# Antibody variants against a nuclear transport factor 2 family protein

The surface covered by the binder combines a helix with neighbouring loops and presents both acidic and hydrophobic side chains. It belongs to a nuclear transport factor 2 family protein from a Deltaproteobacteria bacterium, possibly a single domain of it. The binder is an antibody Fv. All structures and binding outcomes here come from computed predictions of the interface, not from measurements.

Target sequence: MSAHEELKRATDQILAAASKGDFGPLVTALDDEVEVFSEDVPYRFDGRESYLAFLQIAAAGAESTTISFHQSSCRAISETTGVINSYHRLAATPKGGGMPRVQCGRTTLVLAKRGSQWKIVSAHFSPLPKE

Starting Fv: VH: DVQLQESGPSLVKPSQTLSLTCSVTGDSRTNNLISWIRKFPGNRLEYMGYVIQRDLIAYNPSLKSRISITRDTSKNQYYLDLNSVTTEDTATYYCANNRRGYWGQGTLVTVSA VL: DIVLTQSPATLSVTPGNSVSLSCRASQSVGDLLHWYQQKSHESPRLLIKFADELVSGIPSRFSGSGSGTDFTLSINSVETEDFGMYFCQQFFTPNRTFGGGTKLEIK

In silico complex, binder last:
């Protein structure tokens, strides 16, 4: 199986689970030393547990949270390095119900192959520009 | 390497506020998540709360009405305030960097009249 | 709250023998569980993260296994420096909790 096929399979699993509100595969795929820029806070998260703690706090404020990915491109730029670019739609339903809050943006994931597994080593989530 | 040190009073009277400082030195990139944890007599550990970034804070629900955790980024310090203390708050208090598993040495705080 | 039950409460072992320490969660915590060691008059130190990931600098005689509700810390060929308290800690929810601990002592 080519590096592109392996990378696409690994990332498709992560993205499909996230679209159903299951972030377990994402957390498992994060490298221990991952660096993440989130559109909700100004500072970089350093490490898998740090980013997981943020996700848990954000989720505690909502009844449900999903993130869907659109027009994803998957590029294996070497046998061990790959890049995913997507547009994302984050939907969070407030506690107690009501209209979901929707936040659209752009996602870049950088992955490195660690042994037989593709790990996310860097992630960047940014909002769509205004106007 | 990251180093953490707790400081503050070792004796606090009931009904007062317990105030502690965690001073952090070393690689600032590893300081995104700082926790306060206490160990009671009898070896029971309790997670009190943790700071992820600035105003992103989680508190133990049992303490939520009395606890405040804050930081001063210019000094790389984290602060714990626990209001209305009782003798049941007597414990060794630690701050910790969860990512690296580094804990401060701990500071024993005794609450007594 | 998620309750972590550690067993046995005390484990007596002759150095050189191997042991297993149990941590059972009241509900699934996935692999979001850490193991800590605390020796007398010392701060706790992290041994195993995410159920089975050995922390850099920790001797390879320590290992972790399990997921969901049942977790095990194993020490192969216990050394005299290993005696002390062992705690599991879950971080599946924002309200993080510790187990009650297992005391490992010389037989």
């Amino acid at each position: 199986m080519s590096a592109h096929e392996e990378l696409k399979r690994a990332t498709d699993q992560i993205l499909a689970a996230a679209s159903k509100g299951d972030f377990g595969p994402l957390v498992t795929a994060l490298d221990d030393e991952v660096e993440v820029f989130s559109e909700d806070v100004p500072y970089r998260f350093d490490g898998r547990e740090s980013y997981l703690a943020f996700l848990q706090i954000a989720a505690a404020g909502a009844e449900s949270t999903t993130i869907s990915f659109h027009q994803s491109s998957c590029r294996a730029i070497s046998e061990t390095t790959g890049v995913i670019n997507s547009y994302h739609r984050l939907a969070a339903t407030p506690k107690g119900g009501g209209m979901p809050r929707v936040q659209c943006g752009r996602t870049t994931l950088v992955l490195a192959k660690r042994g037989s597994q593709w790990k996310i080593v860097s992630a960047h989530f940014s909002p769509l520009p205004k106007e | 390497d990251v180093q953490l040190q707790e400081s503050g009073p070792s004796l606090v009277k009931p009904s007062q506020t317990l105030s502690l400082t965690c001073s952090v030195t070393g690689d600032s990139r590893t300081n995104n998540l700082i926790s306060w944890i206490r160990k009671f007599p009898g070896n029971r550990l309790e997670y009190m709360g943790y700071v992820i970034q600035r105003d992103l804070i989680a508190y133990n629900p049992s303490l939520k009405s009395r606890i405040s955790i804050t930081r001063d980024t210019s000094k790389n310090q984290y602060y714990l305030d626990l209001n209305s203390v009782t003798t049941e708050d007597t414990a060794t208090y630690y701050c910790a960097n969860n990512r690296r598993g580094y804990w401060g040495q701990g500071t024993l705080v005794t609450v007594s009249a | 709250d998620i309750v972590l039950t550690q067993s046995p409460a005390t484990l007596s072992v002759t150095p050189g023998n191997s042991v297993s320490l149990s941590c059972r969660a009241s509900q699934s915590v996935g692999d979001l569980l850490h193991w800590y060691q605390q020796k007398s008059h010392e701060s706790p130190r992290l041994l195993i993260k995410f159920a089975d990931e050995l922390v850099s600098g920790i001797p390879s005689r320590f290992s972790g296994s399990g997921s969901g509700t049942d977790f095990t810390l194993s020490i192969n060929s216990v050394e005299t420096e290993d005696f002390g308290m062992y705690f599991c800690q879950q971080f599946f929810t924002p309200n993080r909790t510790f187990g009650g601990g297992t005391k490992l002592e010389i037989k």

Heavy and light chain residues carry the prefixes H: and L: and are numbered sequentially along each chain. Target residues have no prefix. Each candidate is built on and compared with the reference, the best design so far.

## The helix face from R48 to I57

The first candidate changes Y to G at position H:50 and P to M at position L:94. Predicted affinity is much lower. In the reference, H:Y50 in CDR-H2 grazes A53 and I57, while L:P94 in CDR-L3 rests against Q56. The candidate has no reliable pose to inspect, but losing an aromatic ring and a rigid proline together may loosen the binding surface.

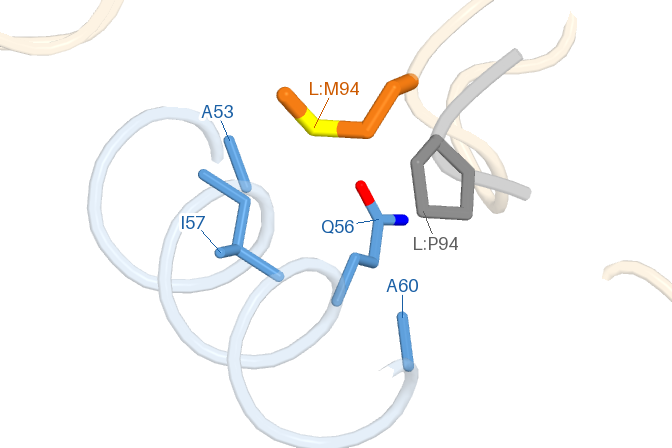
P to M at position L:94 near target A53, Q56 and I57, with the old side chain gray, the new one orange and target residues blue. Here and below, any dashes link polar atoms that lie close in one sampled model; the text goes by what most predictions agree on, which may be fewer bonds.

Substituting I to Y at position H:57 and R to K at position L:96 is predicted to be harmful. H:57 only brushes target I57 with either side chain. L:R96 forms a salt bridge with E49, whereas the shorter lysine hardly reaches it. Heavy chain packing also shifts, so the lost bridge is only one possible cause.

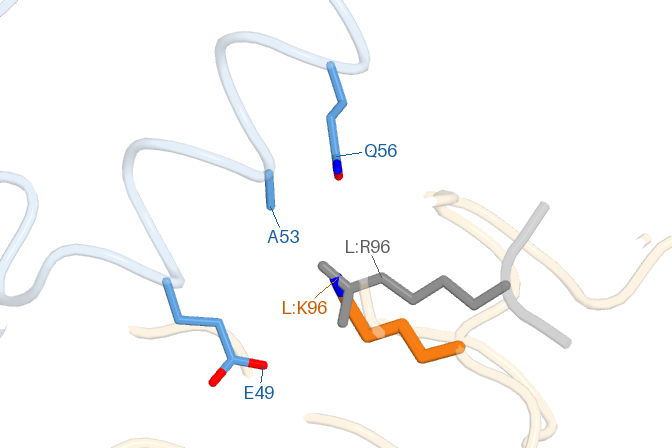
R to K at position L:96, with target E49, A53 and Q56.

With L to R at position H:33 and L to F at position H:56, the Fv is far less likely to bind, by the model. The leucines lie against S50 and F54, respectively, and no dependable pose emerges without them. A long charged chain or a bulky ring may fit these places poorly.

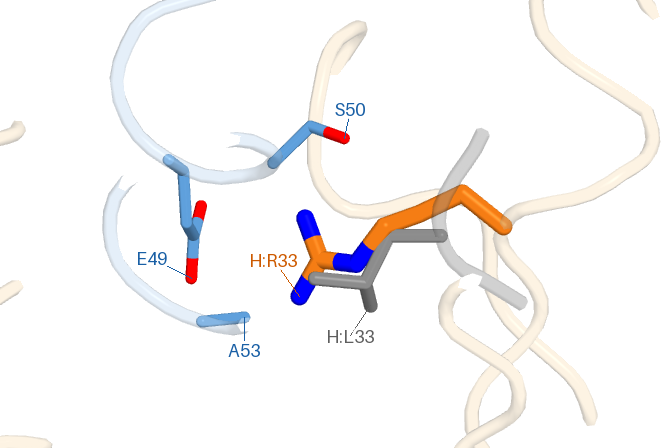
L to R at position H:33, with target E49, S50 and A53.

The next candidate combines L to I at position H:33, F to L at position L:50 and R to K at position L:96. It is predicted to bind much more weakly. H:I33 still meets S50, and this time lysine keeps the bridge to E49. L:L50 retains the phenylalanine's contact with R48 but not with E49. Elsewhere, H:R29 loses its bridge to E35 and H:R99 its hydrogen bond to the D46 backbone. These modest changes do not fully explain so large a drop.

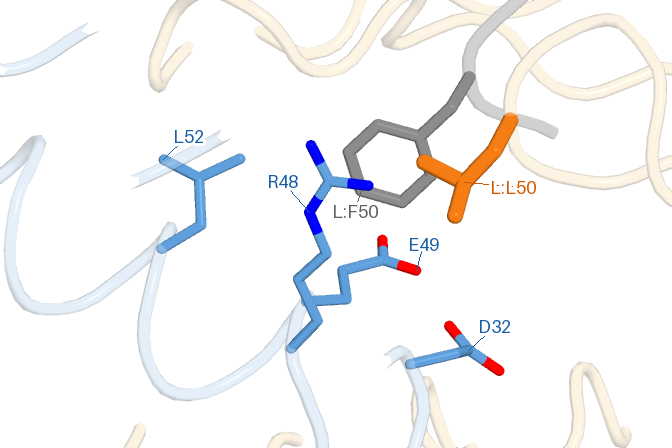
F to L at position L:50, with target D32, R48, E49 and L52.

Changing Y to R at position H:50 and R to S at position L:96 lowers predicted affinity. Serine makes no lasting target contact, and H:R50 takes over the salt bridge with E49. Supplying that charge from the heavy chain appears insufficient, perhaps because it also costs the tyrosine ring.

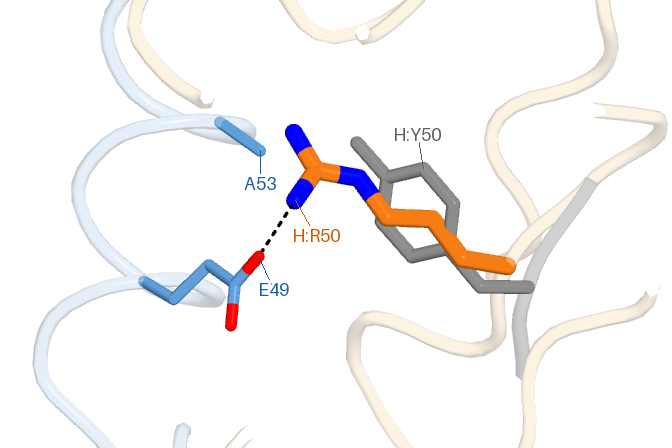
Y to R at position H:50 near target E49 and A53, with the old binder overlaid on the new pose.

## The loop from V41 to G47

The combination of N to G at position H:32, R to G at position H:54 and R to H at position H:99 is predicted to be harmless, with no clear gain. The glycines give up a hydrogen bond to the R44 backbone and packing against F45 and Y43. H:Q53 also loses its hydrogen bond to the Y43 backbone. In CDR-H3, histidine trades the arginine's E33 salt bridge and D46 contacts for a hydrogen bond to the D32 backbone, while staying against G47. The lost contacts may be dispensable, or histidine may offset them. The reference is kept.

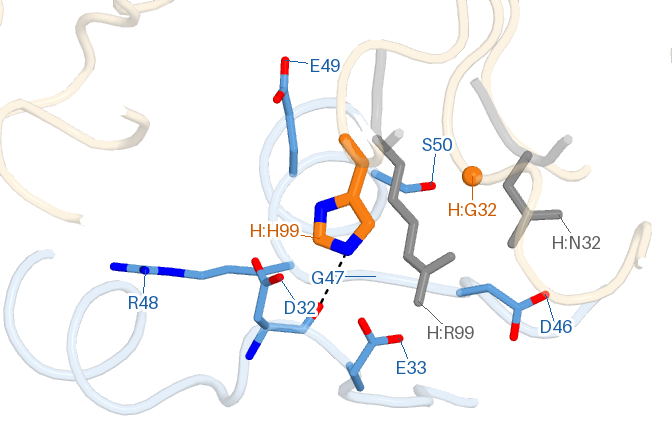
R to H at position H:99 and N to G at position H:32, with target D32, E33 and D46 through S50.

A candidate carrying Q to F at position H:53, R to Y at position H:54 and R to Y at position L:96 is less likely to bind, by the model. H:F53 spreads over V41, Y43, R44 and F45 but cannot make the glutamine's hydrogen bond, and H:Y54 only skims Y43. L:Y96 has no charge to pair with E49. Since the previous candidate tolerates losses along this loop, suspicion falls more on L:96.

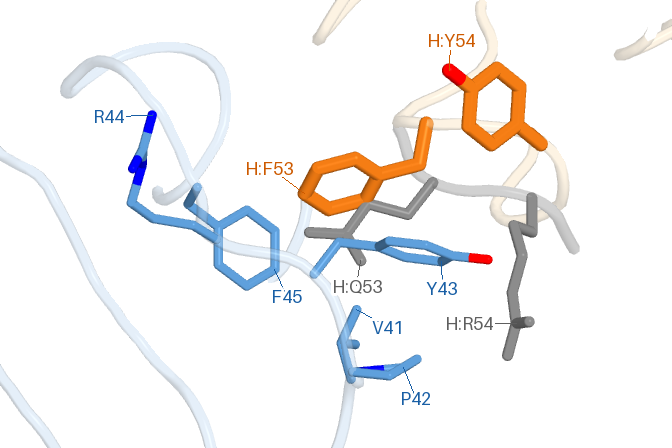
Q to F at position H:53 and R to Y at position H:54, with target V41 through F45.

## E49 and the flanking patches

Substituting N to I at position H:31, N to T at position H:98 and F to L at position L:91 raises predicted affinity. H:31 makes no sustained contact before or after. Where asparagine only grazes E49, H:T98 donates a hydrogen bond, a good match for a carboxylate. L:L91 gives up L52 but keeps its contact with E49 and its main-chain hydrogen bond to Q56. H:Y50 also settles against A53 and I57 and bonds to the A53 backbone. No substitution can be credited alone, and all three enter the new reference.

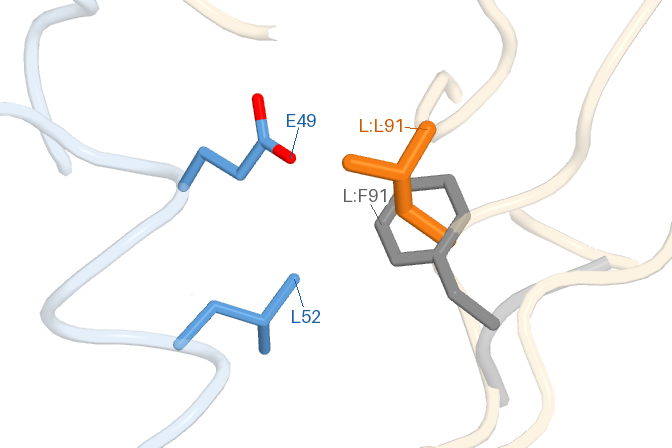
F to L at position L:91, with target E49 and L52.

When T to V at position H:30, I to S at position H:52 and R to L at position L:96 are introduced together, predicted affinity falls sharply. H:T30 has little contact with D46 to lose. However, H:I52 covers A53, F54 and I57, and L:R96 engages E49 and Q56. No trustworthy pose is obtained, plausibly because serine is too small and polar for that hydrophobic patch and leucine cannot replace the arginine's polar bonds.

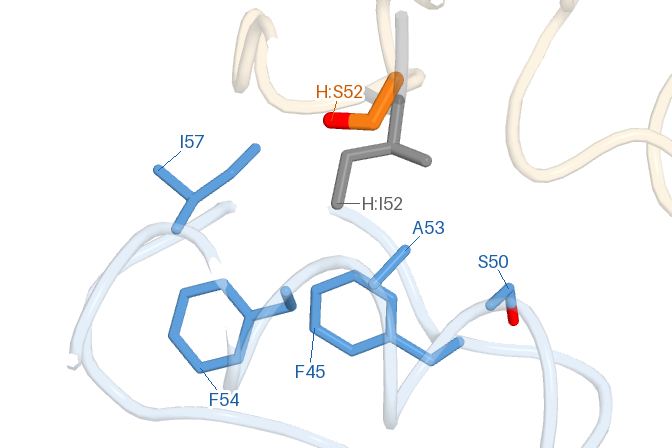
I to S at position H:52, overlaid on the earlier design's pose, with target F45, S50, A53, F54 and I57.

The pairing of R to H at position H:99 with F to Y at position L:92 is predicted to bind more tightly. Histidine gives up the E33 bridge and D46 contact, nestles against D32, G47 and E49, and hydrogen-bonds to E49 through its main chain. L:92 keeps its main-chain bond to Q56. A compact ring may suit H:99, although histidine brings no net gain in its earlier combination and the tyrosine may contribute. This candidate becomes the reference.

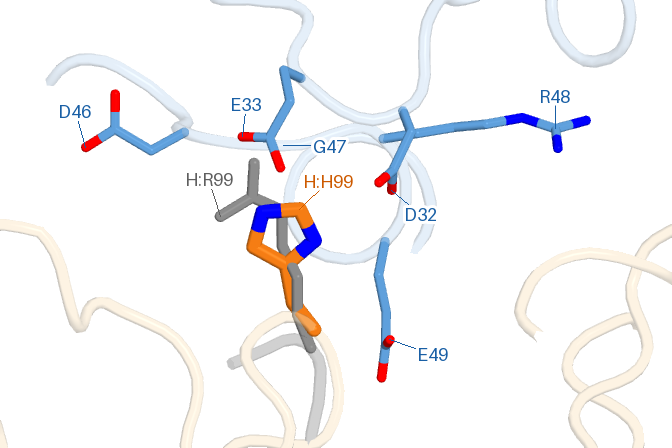
R to H at position H:99, with target D32, E33 and D46 through E49.

Changing T to I at position H:30, I to L at position H:52 and E to L at position L:53 is predicted to be helpful. H:I30 has no persistent contact. H:L52 keeps A53 and F54 and exchanges I57 for F45, while H:L56 regains I57. L:E53 places a negative charge near the acidic D32, whereas leucine packs against it. Relief of that repulsion and a better hydrophobic fit are both plausible contributors. All three substitutions are carried forward.

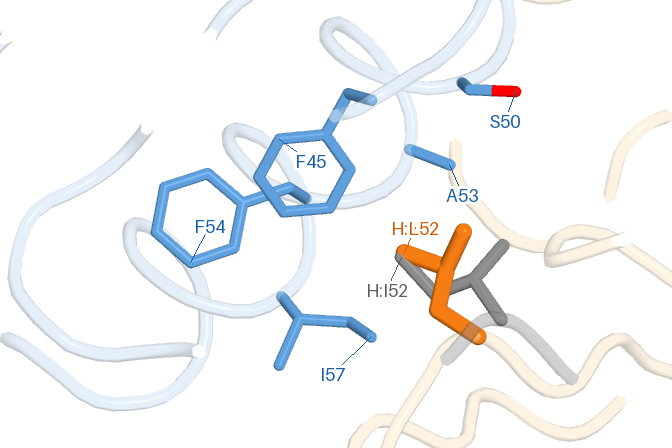
I to L at position H:52, with target F45, S50, A53, F54 and I57.

## Around Q56 and I57

With Y to F at position H:50 and I to L at position H:57, predicted affinity is essentially unchanged. Phenylalanine loses the hydrogen bond to the A53 backbone but still lies on A53 and I57, suggesting that the ring matters more than the hydroxyl. H:57 remains marginal to the interface, and the reference stands.

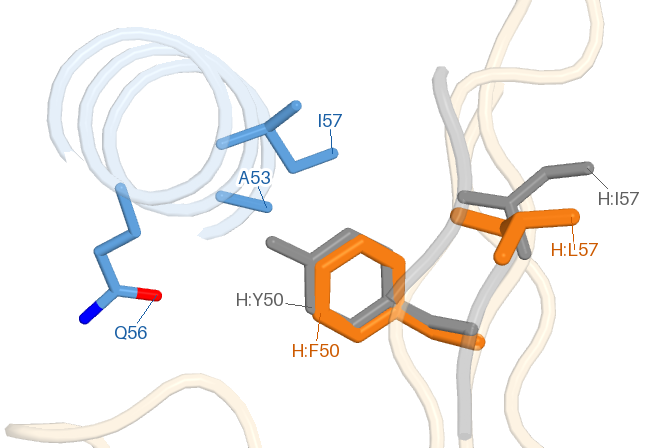
Y to F at position H:50 and I to L at position H:57, with target A53, Q56 and I57.

A candidate with L to R at position L:32, T to H at position L:93 and R to Q at position L:96 is predicted to bind more weakly. L:R32 keeps L52 but loses the leucine's hydrophobic contact with V27, and L:93 stays at the fringe of Q56. The shorter, neutral L:Q96 retains none of the arginine's contacts with E49, A53 and Q56, which probably contributes to the decline.

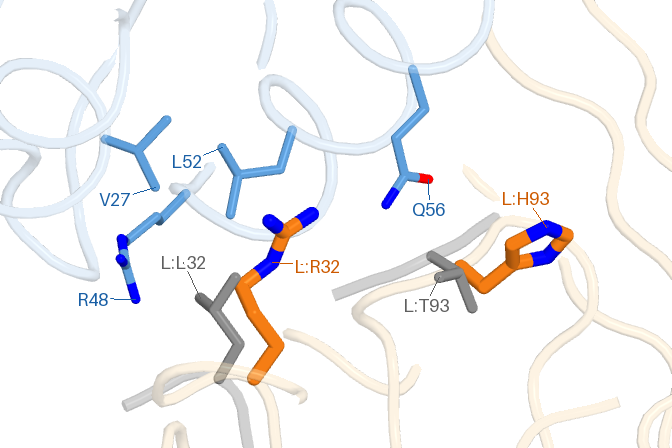
L to R at position L:32 and T to H at position L:93, with target V27, R48, L52 and Q56.

Substituting Y to W at position H:50, H to P at position H:99 and P to R at position L:94 leaves the Fv about as likely to bind, by the model. Tryptophan preserves the packing on A53 and I57. Proline keeps only its packing against E49, while L:R94 extends across Q56 to I57. Gains and losses may cancel, and the substitutions are not adopted.

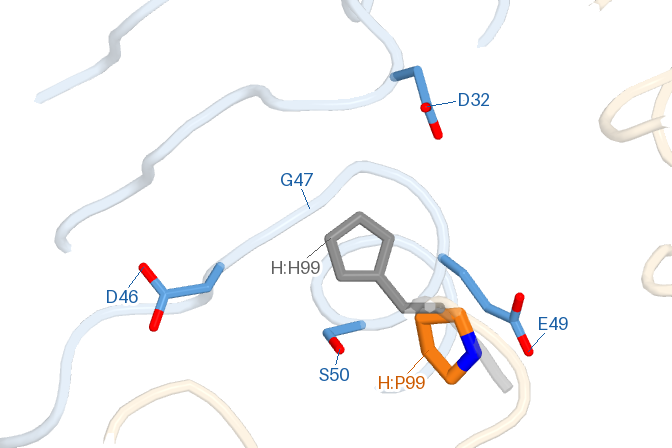
H to P at position H:99, with target D32, D46, G47, E49 and S50.

## The whole interface

The best design is the last reference. It carries H:I30, H:I31, H:L52, H:T98, H:H99, L:L53, L:L91 and L:Y92, has a confidently modelled interface, and is predicted to bind far more tightly than the starting Fv.

Final Fv: VH: DVQLQESGPSLVKPSQTLSLTCSVTGDSRIINLISWIRKFPGNRLEYMGYVLQRDLIAYNPSLKSRISITRDTSKNQYYLDLNSVTTEDTATYYCANTHRGYWGQGTLVTVSA VL: DIVLTQSPATLSVTPGNSVSLSCRASQSVGDLLHWYQQKSHESPRLLIKFADLLVSGIPSRFSGSGSGTDFTLSINSVETEDFGMYFCQQLYTPNRTFGGGTKLEIK

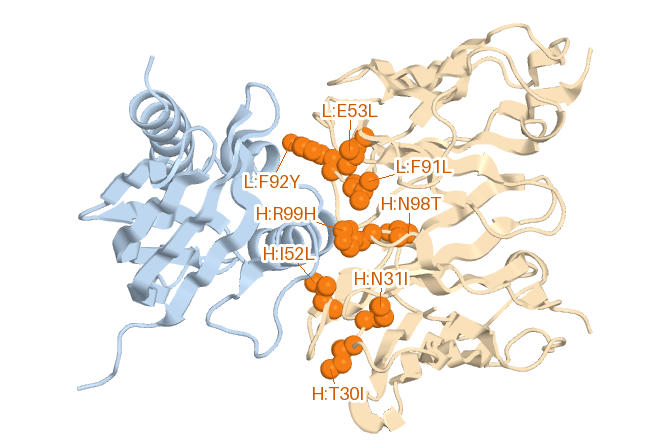
The final complex, with the target pale blue, the binder pale orange and side chains that differ from the start as orange spheres.

The predictions favor surrounding E49 with polar partners: arginine at L:96, and hydrogen bonds from H:T98, L:H34 and the H:99 main chain. Every candidate replacing L:R96 fares worse, even with lysine, although each also carries other substitutions.

On the patch formed by F45, A53, F54 and I57, they favor an aromatic ring at H:50 and leucines at H:52 and H:56. The preferred design also keeps leucine at H:33 against S50, leucine at L:32 against V27 and L52, and phenylalanine at L:50 against R48 and E49. Near D32 it pairs the positive L:K49 with a neutral L:53, while the CDR-L3 main chain holds Q56. H:54, H:57 and L:94 appear more permissive.

As far as combined substitutions can show, the predictions argue against removing the H:50 ring, making H:52 small and polar, placing arginine at H:33 or L:32, or setting an acidic side chain beside D32.